Interviewer: The target is an alkyl hydroperoxide reductase subunit C/thiol specific antioxidant domain-containing protein from Mycobacteroides: MPWQLQFIAQSLDGGGFSGEDLWGKPAVLWFWEPSCAACKSQATIVRAAAAKHPGITFVGVGIKASATDLRAFIRNHPMEFTQVIDTSTNISSRFGITQSPAYAFITEGGVINTAKKPLSQHDLTKQVNKLNDA

The starting design is a 91-residue minibinder: SEEAFQRFLEDVRAARRLLLAFGGRKPAGPEARREASAGLSREERKRLIHIAYRIIHFQAEELGISEEEAERRMAEGYDEEIVRRYYERNQ

Co-folded model of the target and the binder:
């Protein structure tokens, strides 16, 4: 298990999340922040991708904002997958991510690739399909 | 019962060790991570992590402090009165 997954964090619902739960199944981490201009449209794209790929674990990682502000964003942009709080960039720094939107694509075997930019629906689907092939 | 609460405190102490090992920007060294996890199944670790963050959230609300400050206080040494209030309210 790569060290990048050896973290714990608070989920937006007030409970805990362990990066260990991502191990053994393909995963997509979506990094976002409330101040991010592109993140509203990206949220729509990620939500659709998560719905189409139930074999892949999607997790939203809210960065650089208070828990209050992160919760407010998700109230206005509901998502059907886990959201974790990363106010202090404890998670995002492990992936070399300094700004949002960004993505980490993690294969079942723990191989990590990142995209440090917004992705179109087409480009996100392409990356997700690569996880299914790995 | 007081016996049940003392058993709950053992879980809180175990959860705190997991926070110290896994909760920072960089993980603790491999030995510290192994020690914090020793003797715990994956499901037990998930349960303990969940308890820790529920108490952190509860403390933030009870004291009017940020979630980040509550997590910091929990990592440095839990407040037994806060933990007891949490326990009693969640029976």
């Amino acid at each position: 298990m790569p060290w990048q997954l050896q973290f714990i964090a608070q989920s937006l619902d007030g409970g805990g999340f362990s990066g260990e739960d991502l191990w053994g199944k393909p995963a997509v981490l979506w990094f976002w922040e409330p101040s991010c201009a592109a993140c509203k449209s990206q949220a729509t794209i990620v939500r659709a991708a998560a719905a189409k790929h139930p074999g892949i674990t999607f997790v939203g990682v809210g960065i650089k904002a208070s828990a209050t502000d992160l919760r407010a964003f998700i109230r206005n942009h509901p998502m059907e997958f886990t959201q974790v709080i990363d106010t202090s960039t404890n998670i995002s720094s492990r992936f070399g991510i300094t700004q949002s939107p960004a993505y980490a694509f993690i294969t079942e075997g723990g191989v990590i690739n990142t995209a440090k930019k917004p992705l179109s629906q087409h480009d996100l689907t392409k990356q997700v399909n690569k996880l299914n092939d790995a | 019962s007081e016996e049940a609460f003392q058993r709950f405190l053992e879980d809180v102490r175990a959860a705190r060790r997991l926070l110290l090992a896994f909760g920072g920007r960089k993980p603790a060294g491999p030995e510290a991570r192994r020690e914090a996890s020793a003797g715990l199944s994956r499901e037990e670790r998930k349960r303990l992590i969940h308890i820790a963050y529920r108490i952190i959230h509860f403390q933030a609300e009870e004291l009017g402090i940020s979630e980040e400050e509550a997590e910091r206080r929990m990592a440095e040494g839990y407040d037994e009165e806060i933990v007891r209030r949490y326990y009693e309210r969640n029976q």

Where do they meet?

Designer: The binder covers target strands around Ile8 and Gly16, with polar contacts reaching target Glu20, Asp21, Arg71 and the stretch from Ser88 to Arg94. Every structure and binding effect here is computed, not measured.

Interviewer: What does changing binder Phe58 to Leu do?

Designer: Phe58, in helix 3, has no stable target contact. The mutant is predicted to bind far better and becomes the incumbent, the base for further changes. Leucine makes no lasting contact either, so the effect seems indirect: binder Phe22 and Arg25 gain hydrogen bonds, though helix 3 loses some contacts.

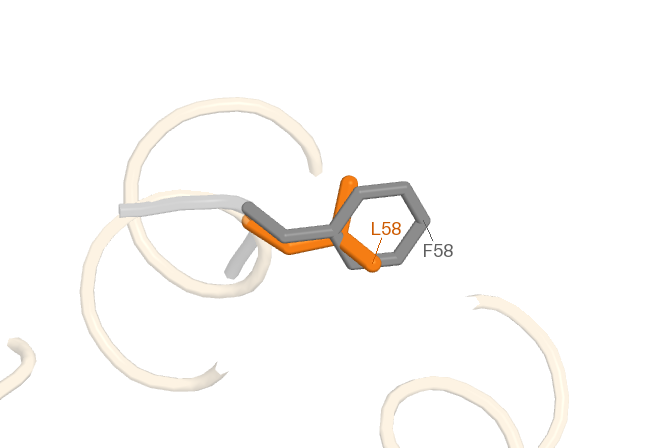
Phe58 to Leu, old side chain gray and new orange, with target residues, otherwise blue, too distant to appear. Throughout, dashed lines are the polar contacts of just the one model drawn; the text follows the consensus of the predictions, so the two can differ.

Interviewer: And Pro27 to Tyr with Glu68 to Thr?

Designer: Loop residue Pro27 rests against target Trp3 and Gln6, and Glu68 in helix 4 against target Ser88. Predicted affinity is much lower. Neither replacement holds a contact, and binder Gly24 and Arg25 lose hydrogen bonds. Either change could be responsible.

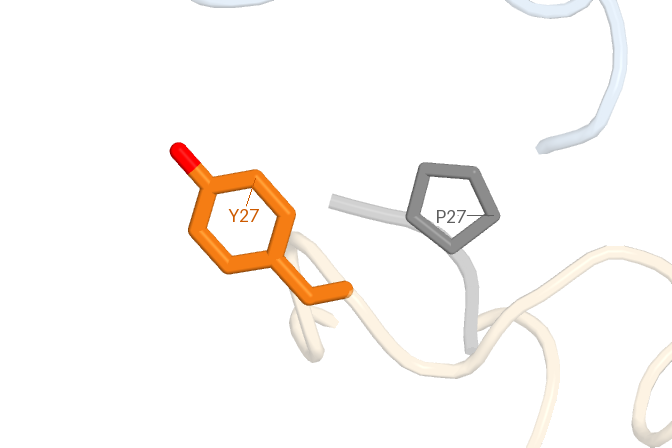
Pro27 to Tyr, with no target residue in range.

Interviewer: What about His57 to Phe?

Designer: His57, in helix 3, has no regular target partner. This mutant comes out far behind in the prediction. The new ring meets target Arg71, while binder Phe22 loses contact with target Phe7 and Arg94, perhaps reflecting a poorer overall fit in this background.

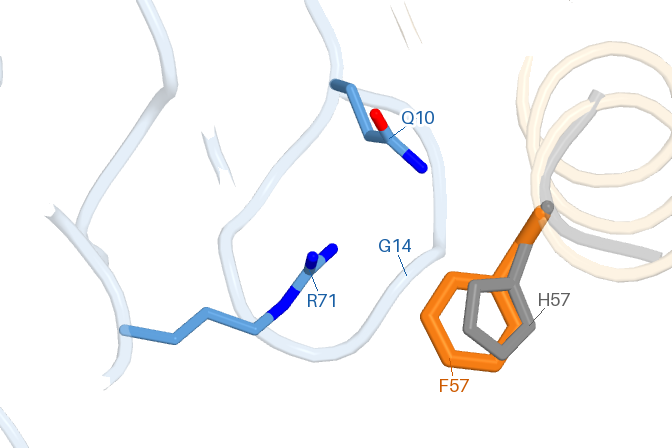
His57 to Phe, with target Gln10, Gly14 and Arg71.

Interviewer: Arg25 to Pro?

Designer: This loop arginine hydrogen-bonds to target Ser88, Thr89 and Ser93. The change is predicted to impair binding greatly. Proline cannot donate those bonds and only grazes target Asn90 and Arg94; apparently nothing here compensates.

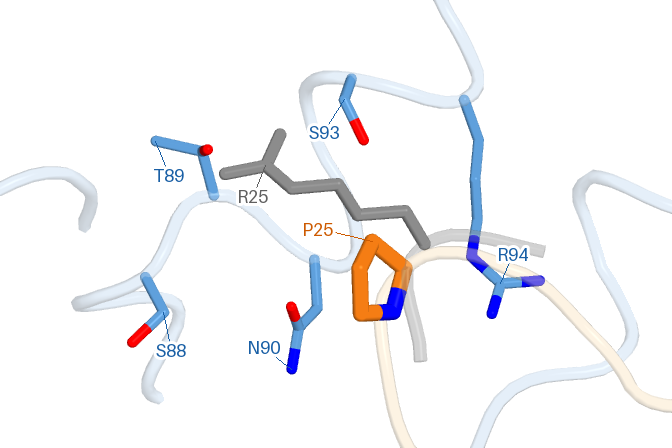
Arg25 to Pro, with target Ser88, Thr89, Asn90, Ser93 and Arg94.

Interviewer: How does Ala52 to Leu fare?

Designer: Ala52, in helix 3, lacks a persistent target contact. Predicted affinity is higher, making this the incumbent. Leucine brushes target Ile8, binder Tyr53 gains packing on target Ile8 and Gly16, and binder Glu67 forms a salt bridge with target Arg71. The added bulk may help seat the helix.

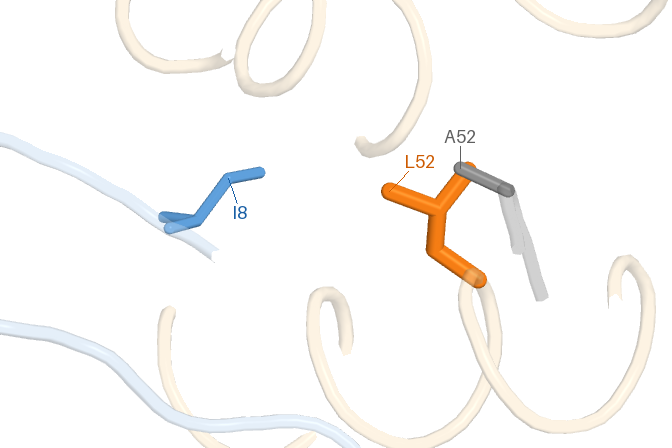
Ala52 to Leu, with target Ile8.

Interviewer: And His57 to Phe on this incumbent?

Designer: His57 now lightly touches target Gln10 and Arg71. The mutant comes out ahead in the prediction and is kept. Phenylalanine's contacts are equally faint, so they don't explain it. Only Leu52 distinguishes this from the earlier Phe57 mutant, so the effect evidently depends on that residue.

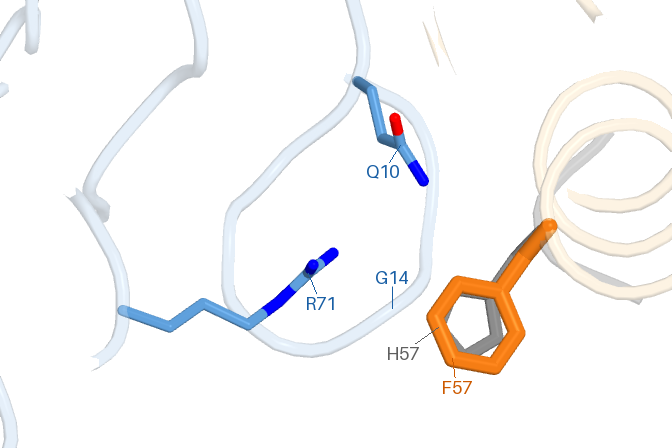
His57 to Phe, with target Gln10, Gly14 and Arg71.

Interviewer: Ser37 to Ala?

Designer: Ser37, in helix 2, makes no sustained target contact. The mutant is predicted to bind worse. Alanine makes none either, but binder Gly23 loses its bond to target Asn90 and binder Pro27 leaves target Gln6, suggesting an indirect effect on the loop.

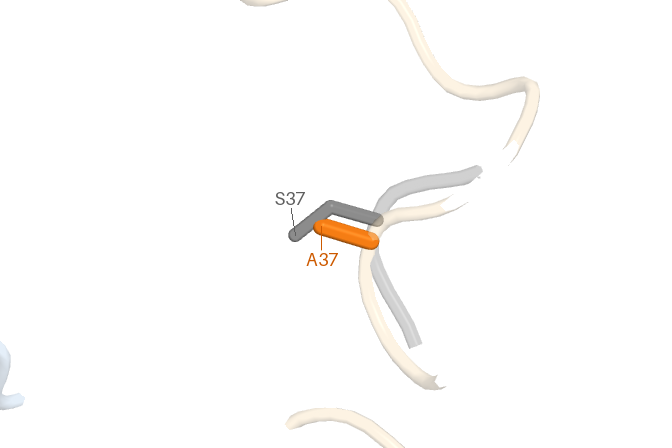
Ser37 to Ala, with no target residue in range.

Interviewer: What about Arg54 to Leu?

Designer: Arg54, in helix 3, lies against target Gly14 and hydrogen-bonds to its backbone. Predicted affinity is far lower. Leucine covers target Gly14 and Gly15 and makes a backbone hydrogen bond, but this exposed stretch of backbone probably prefers a long polar side chain.

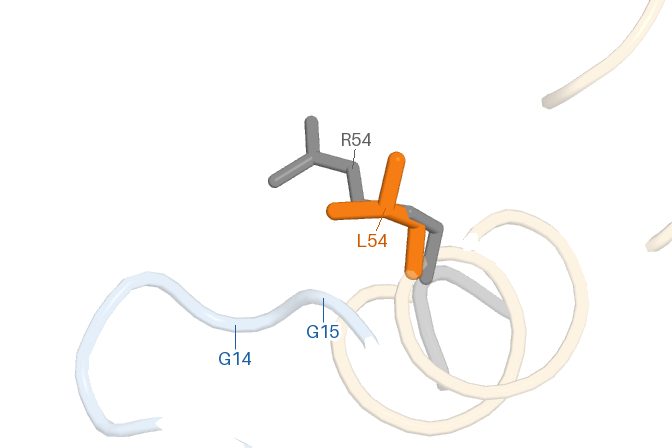
Arg54 to Leu, with target Gly14 and Gly15.

Interviewer: And Arg54 to Gln?

Designer: Replacing the same arginine at target Gly14 is predicted to impair binding, though less severely. Glutamine only skims target Gly14 and Gly15. Polarity alone seems insufficient; arginine's reach or charge may matter.

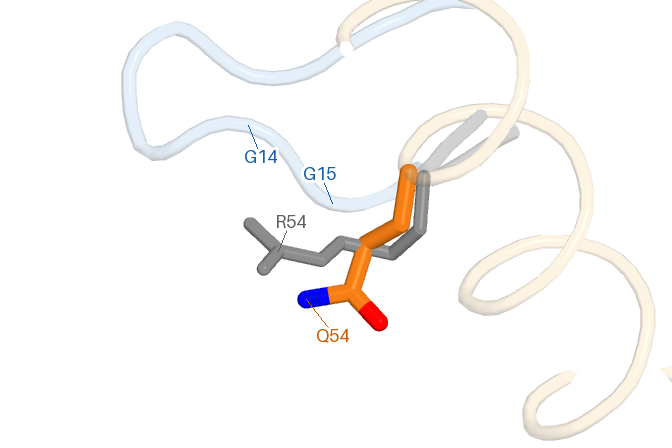
Arg54 to Gln, with target Gly14 and Gly15.

Interviewer: Leu19 to Asp with Gly23 to Ser?

Designer: Leu19 in helix 1 contacts target Ile8, and the loop backbone at Gly23 bonds to target Asn90. The pair comes out far behind in the prediction, with no reliable placement on the target. A charge beside hydrophobic target Ile8 could be costly, but the changes aren't separated.

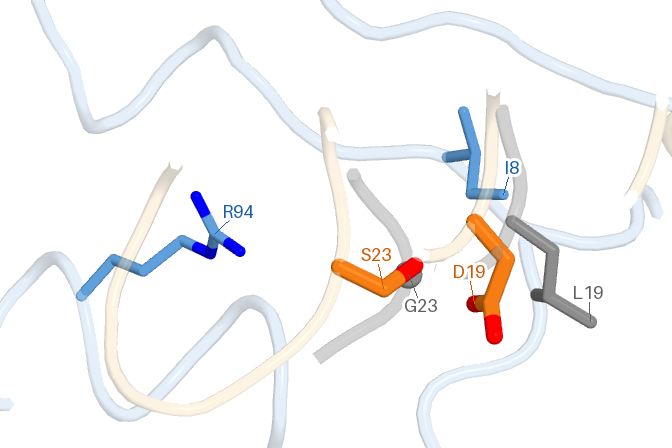
Gly23 to Ser and Leu19 to Asp, with target Ile8 and Arg94.

Interviewer: What does Leu52 to Pro do?

Designer: Leu52 just reaches target Ile8. The mutant is predicted to bind much worse. That contact fades, along with hydrogen bonds from binder Gly23, Gly24 and Arg25. Proline lacks a backbone amide hydrogen and probably distorts helix 3.

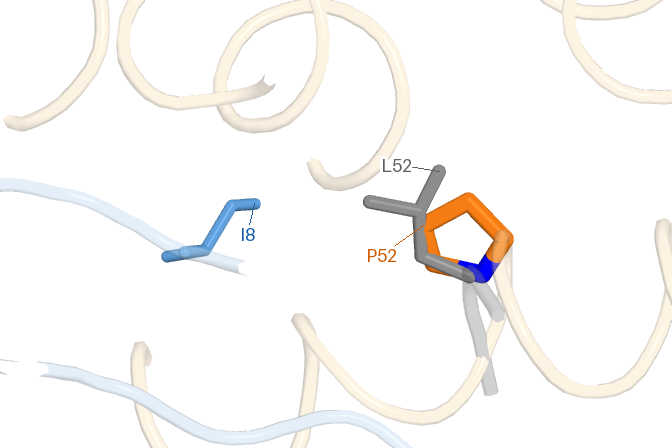
Leu52 to Pro, with target Ile8.

Interviewer: Gly23 to Leu with Tyr53 to Phe?

Designer: Gly23 bonds to target Asn90, while Tyr53 in helix 3 spans target Ile8, Ala9, Gln10 and Gly16. Predicted affinity is much lower. Phenylalanine keeps that packing and leucine meets target Ile8 and Asn90, but binder Phe22 loses its backbone bond to target Ile8. Crowding by leucine is plausible, though the missing hydroxyl could contribute.

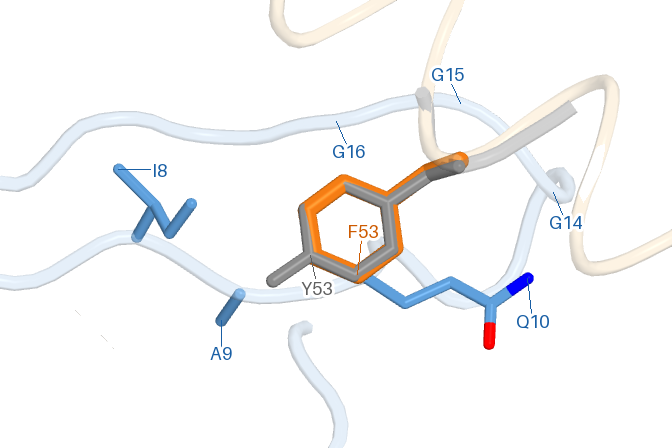
Tyr53 to Phe, with target Ile8 through Gln10 and Gly14 through Gly16.

Interviewer: How about Arg25 to Pro with Glu71 to Gln?

Designer: Arg25 now engages target Ser88, Thr89, Asn90 and Arg94; binder Glu71, in helix 4, has no stable target partner. Together the changes are predicted to improve binding, and both join the incumbent. Proline only grazes target Ser88 and Asn90, and glutamine holds no contact, but binder Glu67 and Glu68 gain contacts with target Ala67. These may offset the lost loop bonds. Leu52 and Phe57 are also new since the earlier Pro25 mutant, so Gln71 alone can't be credited.

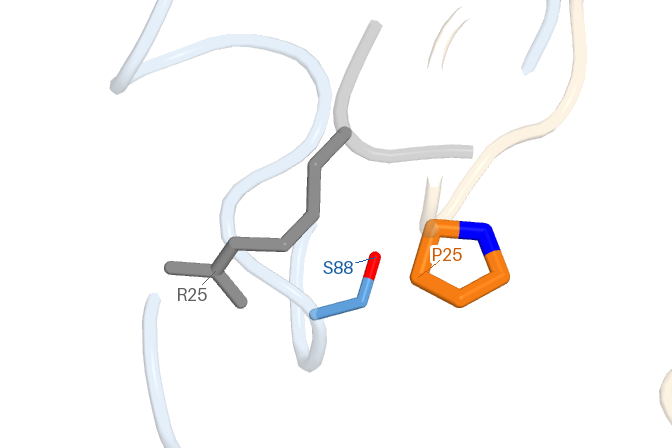
Arg25 to Pro, with target Ser88.

Interviewer: Gly23 to Gln with Ile49 to Leu?

Designer: Gly23 now brushes target Ile8 and Asn90, and Ile49 in helix 3 sits on target Ile8 and Gly16. The mutant is predicted to bind far worse. No dependable binding arrangement emerges, so contacts can't tell us whether loop bulk or altered branching is responsible.

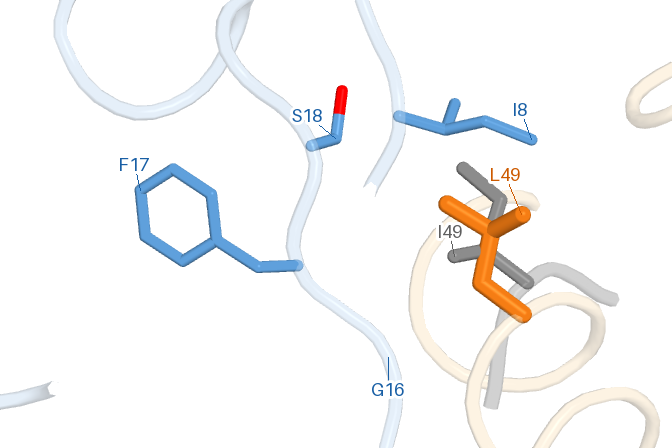
Ile49 to Leu, with target Ile8, Gly16, Phe17 and Ser18.

Interviewer: And Leu19 to Ile with Phe22 to Asn?

Designer: In helix 1, Leu19 now scarcely reaches target Ile8. Phe22 covers target Gln6, Phe7 and Ile8, with backbone bonds to target Ile8 and Asn90. Predicted affinity is far lower, and the binder's placement is uncertain. Losing the aromatic ring is a plausible cause, though isoleucine may contribute.

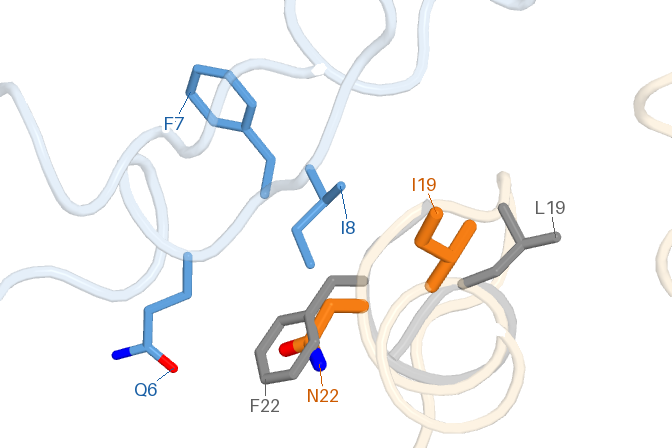
Phe22 to Asn and Leu19 to Ile, with target Gln6, Phe7 and Ile8.

Interviewer: Tyr53 to Leu with Glu67 to Phe?

Designer: Tyr53 lies across the target strands, while Glu67 in helix 4 engages target Gln10, Ala67 and Arg71. This mutant comes out behind in the prediction. Leucine retains only target Ile8 and Gly16, and phenylalanine settles on target Ile8 through Gln10. The binder shifts, and its Phe22 leaves target Phe7 and Ile8, which new bonds to target Arg94 apparently cannot offset.

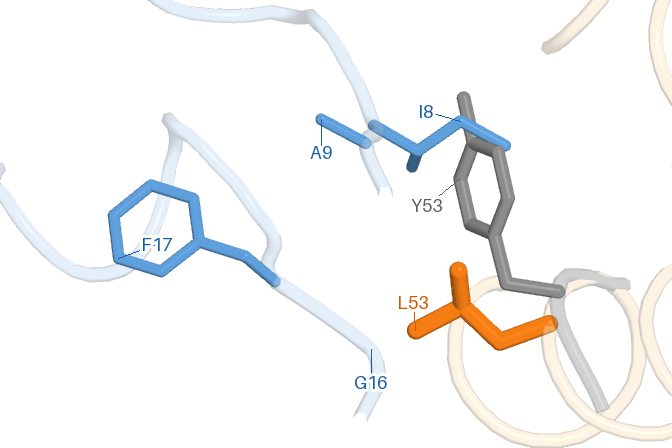
Tyr53 to Leu, with target Ile8, Ala9, Gly16 and Phe17.

Interviewer: What about Phe22 to Asn alone?

Designer: Phe22 covers target Gln6 through Ile8, and replacing it is predicted to impair binding greatly. Asparagine still contacts target Phe7 and Ile8 and keeps the backbone bond to the latter, but loses target Gln6 and Asn90. That bond seems insufficient without the broad nonpolar ring.

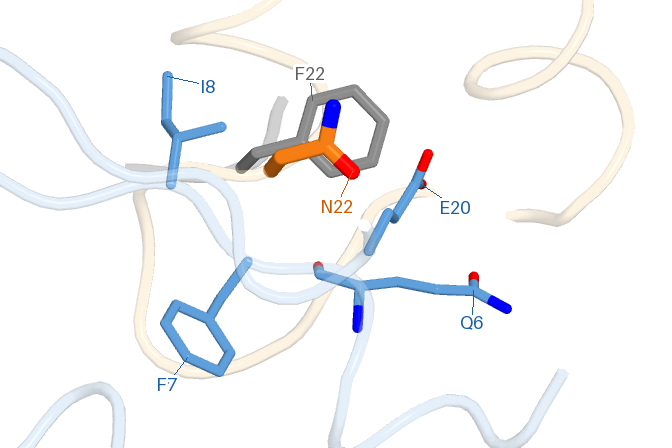
Phe22 to Asn, with target Gln6, Phe7, Ile8 and Glu20.

Interviewer: Which design stands best overall?

Designer: The incumbent carrying Phe58 to Leu, Ala52 to Leu, His57 to Phe, Arg25 to Pro and Glu71 to Gln is predicted to bind far better than the start: SEEAFQRFLEDVRAARRLLLAFGGPKPAGPEARREASAGLSREERKRLIHILYRIIFLQAEELGISEEEAQRRMAEGYDEEIVRRYYERNQ

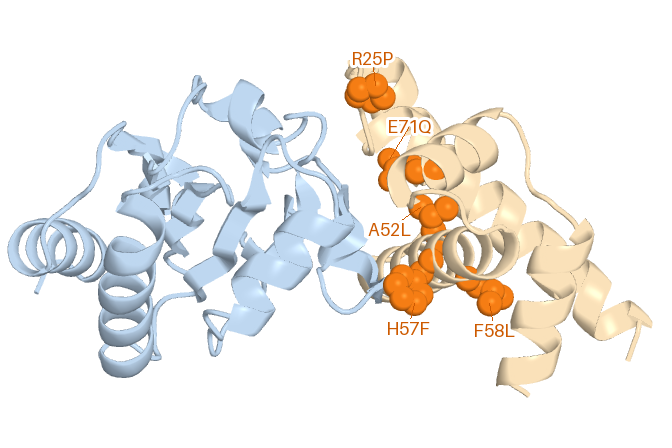
The final complex, target pale blue and binder pale orange, with side chains that differ from the start as orange spheres.

Interviewer: What does this target want from a binder?

Designer: The predictions favor nonpolar cover around target Ile8: an aromatic ring at binder Phe22, with its backbone bond intact, alongside binder Ile49 and Tyr53. Polar side chains surround that patch. Binder Arg33 reaches target Gln6, binder Arg42 and Arg45 meet the target's acidic Glu20 and Asp21 patch, and binder Arg54 bonds to the backbone of target Asp13. Binder Glu67 engages target Gln10 and Arg71, and binder Glu68 target Ala67 and Thr87.

They also favor hydrophobic residues with little direct contact: binder Leu58, Leu52 and, once Leu52 is present, Phe57. In the binder, they disfavor asparagine at 22, proline at 52, shorter neutral residues at 54 and probably anything larger than glycine at 23, although that position only changes in pairs. Binder Phe57 and Pro25 show that a change disfavored in one background can belong to a favored design in another.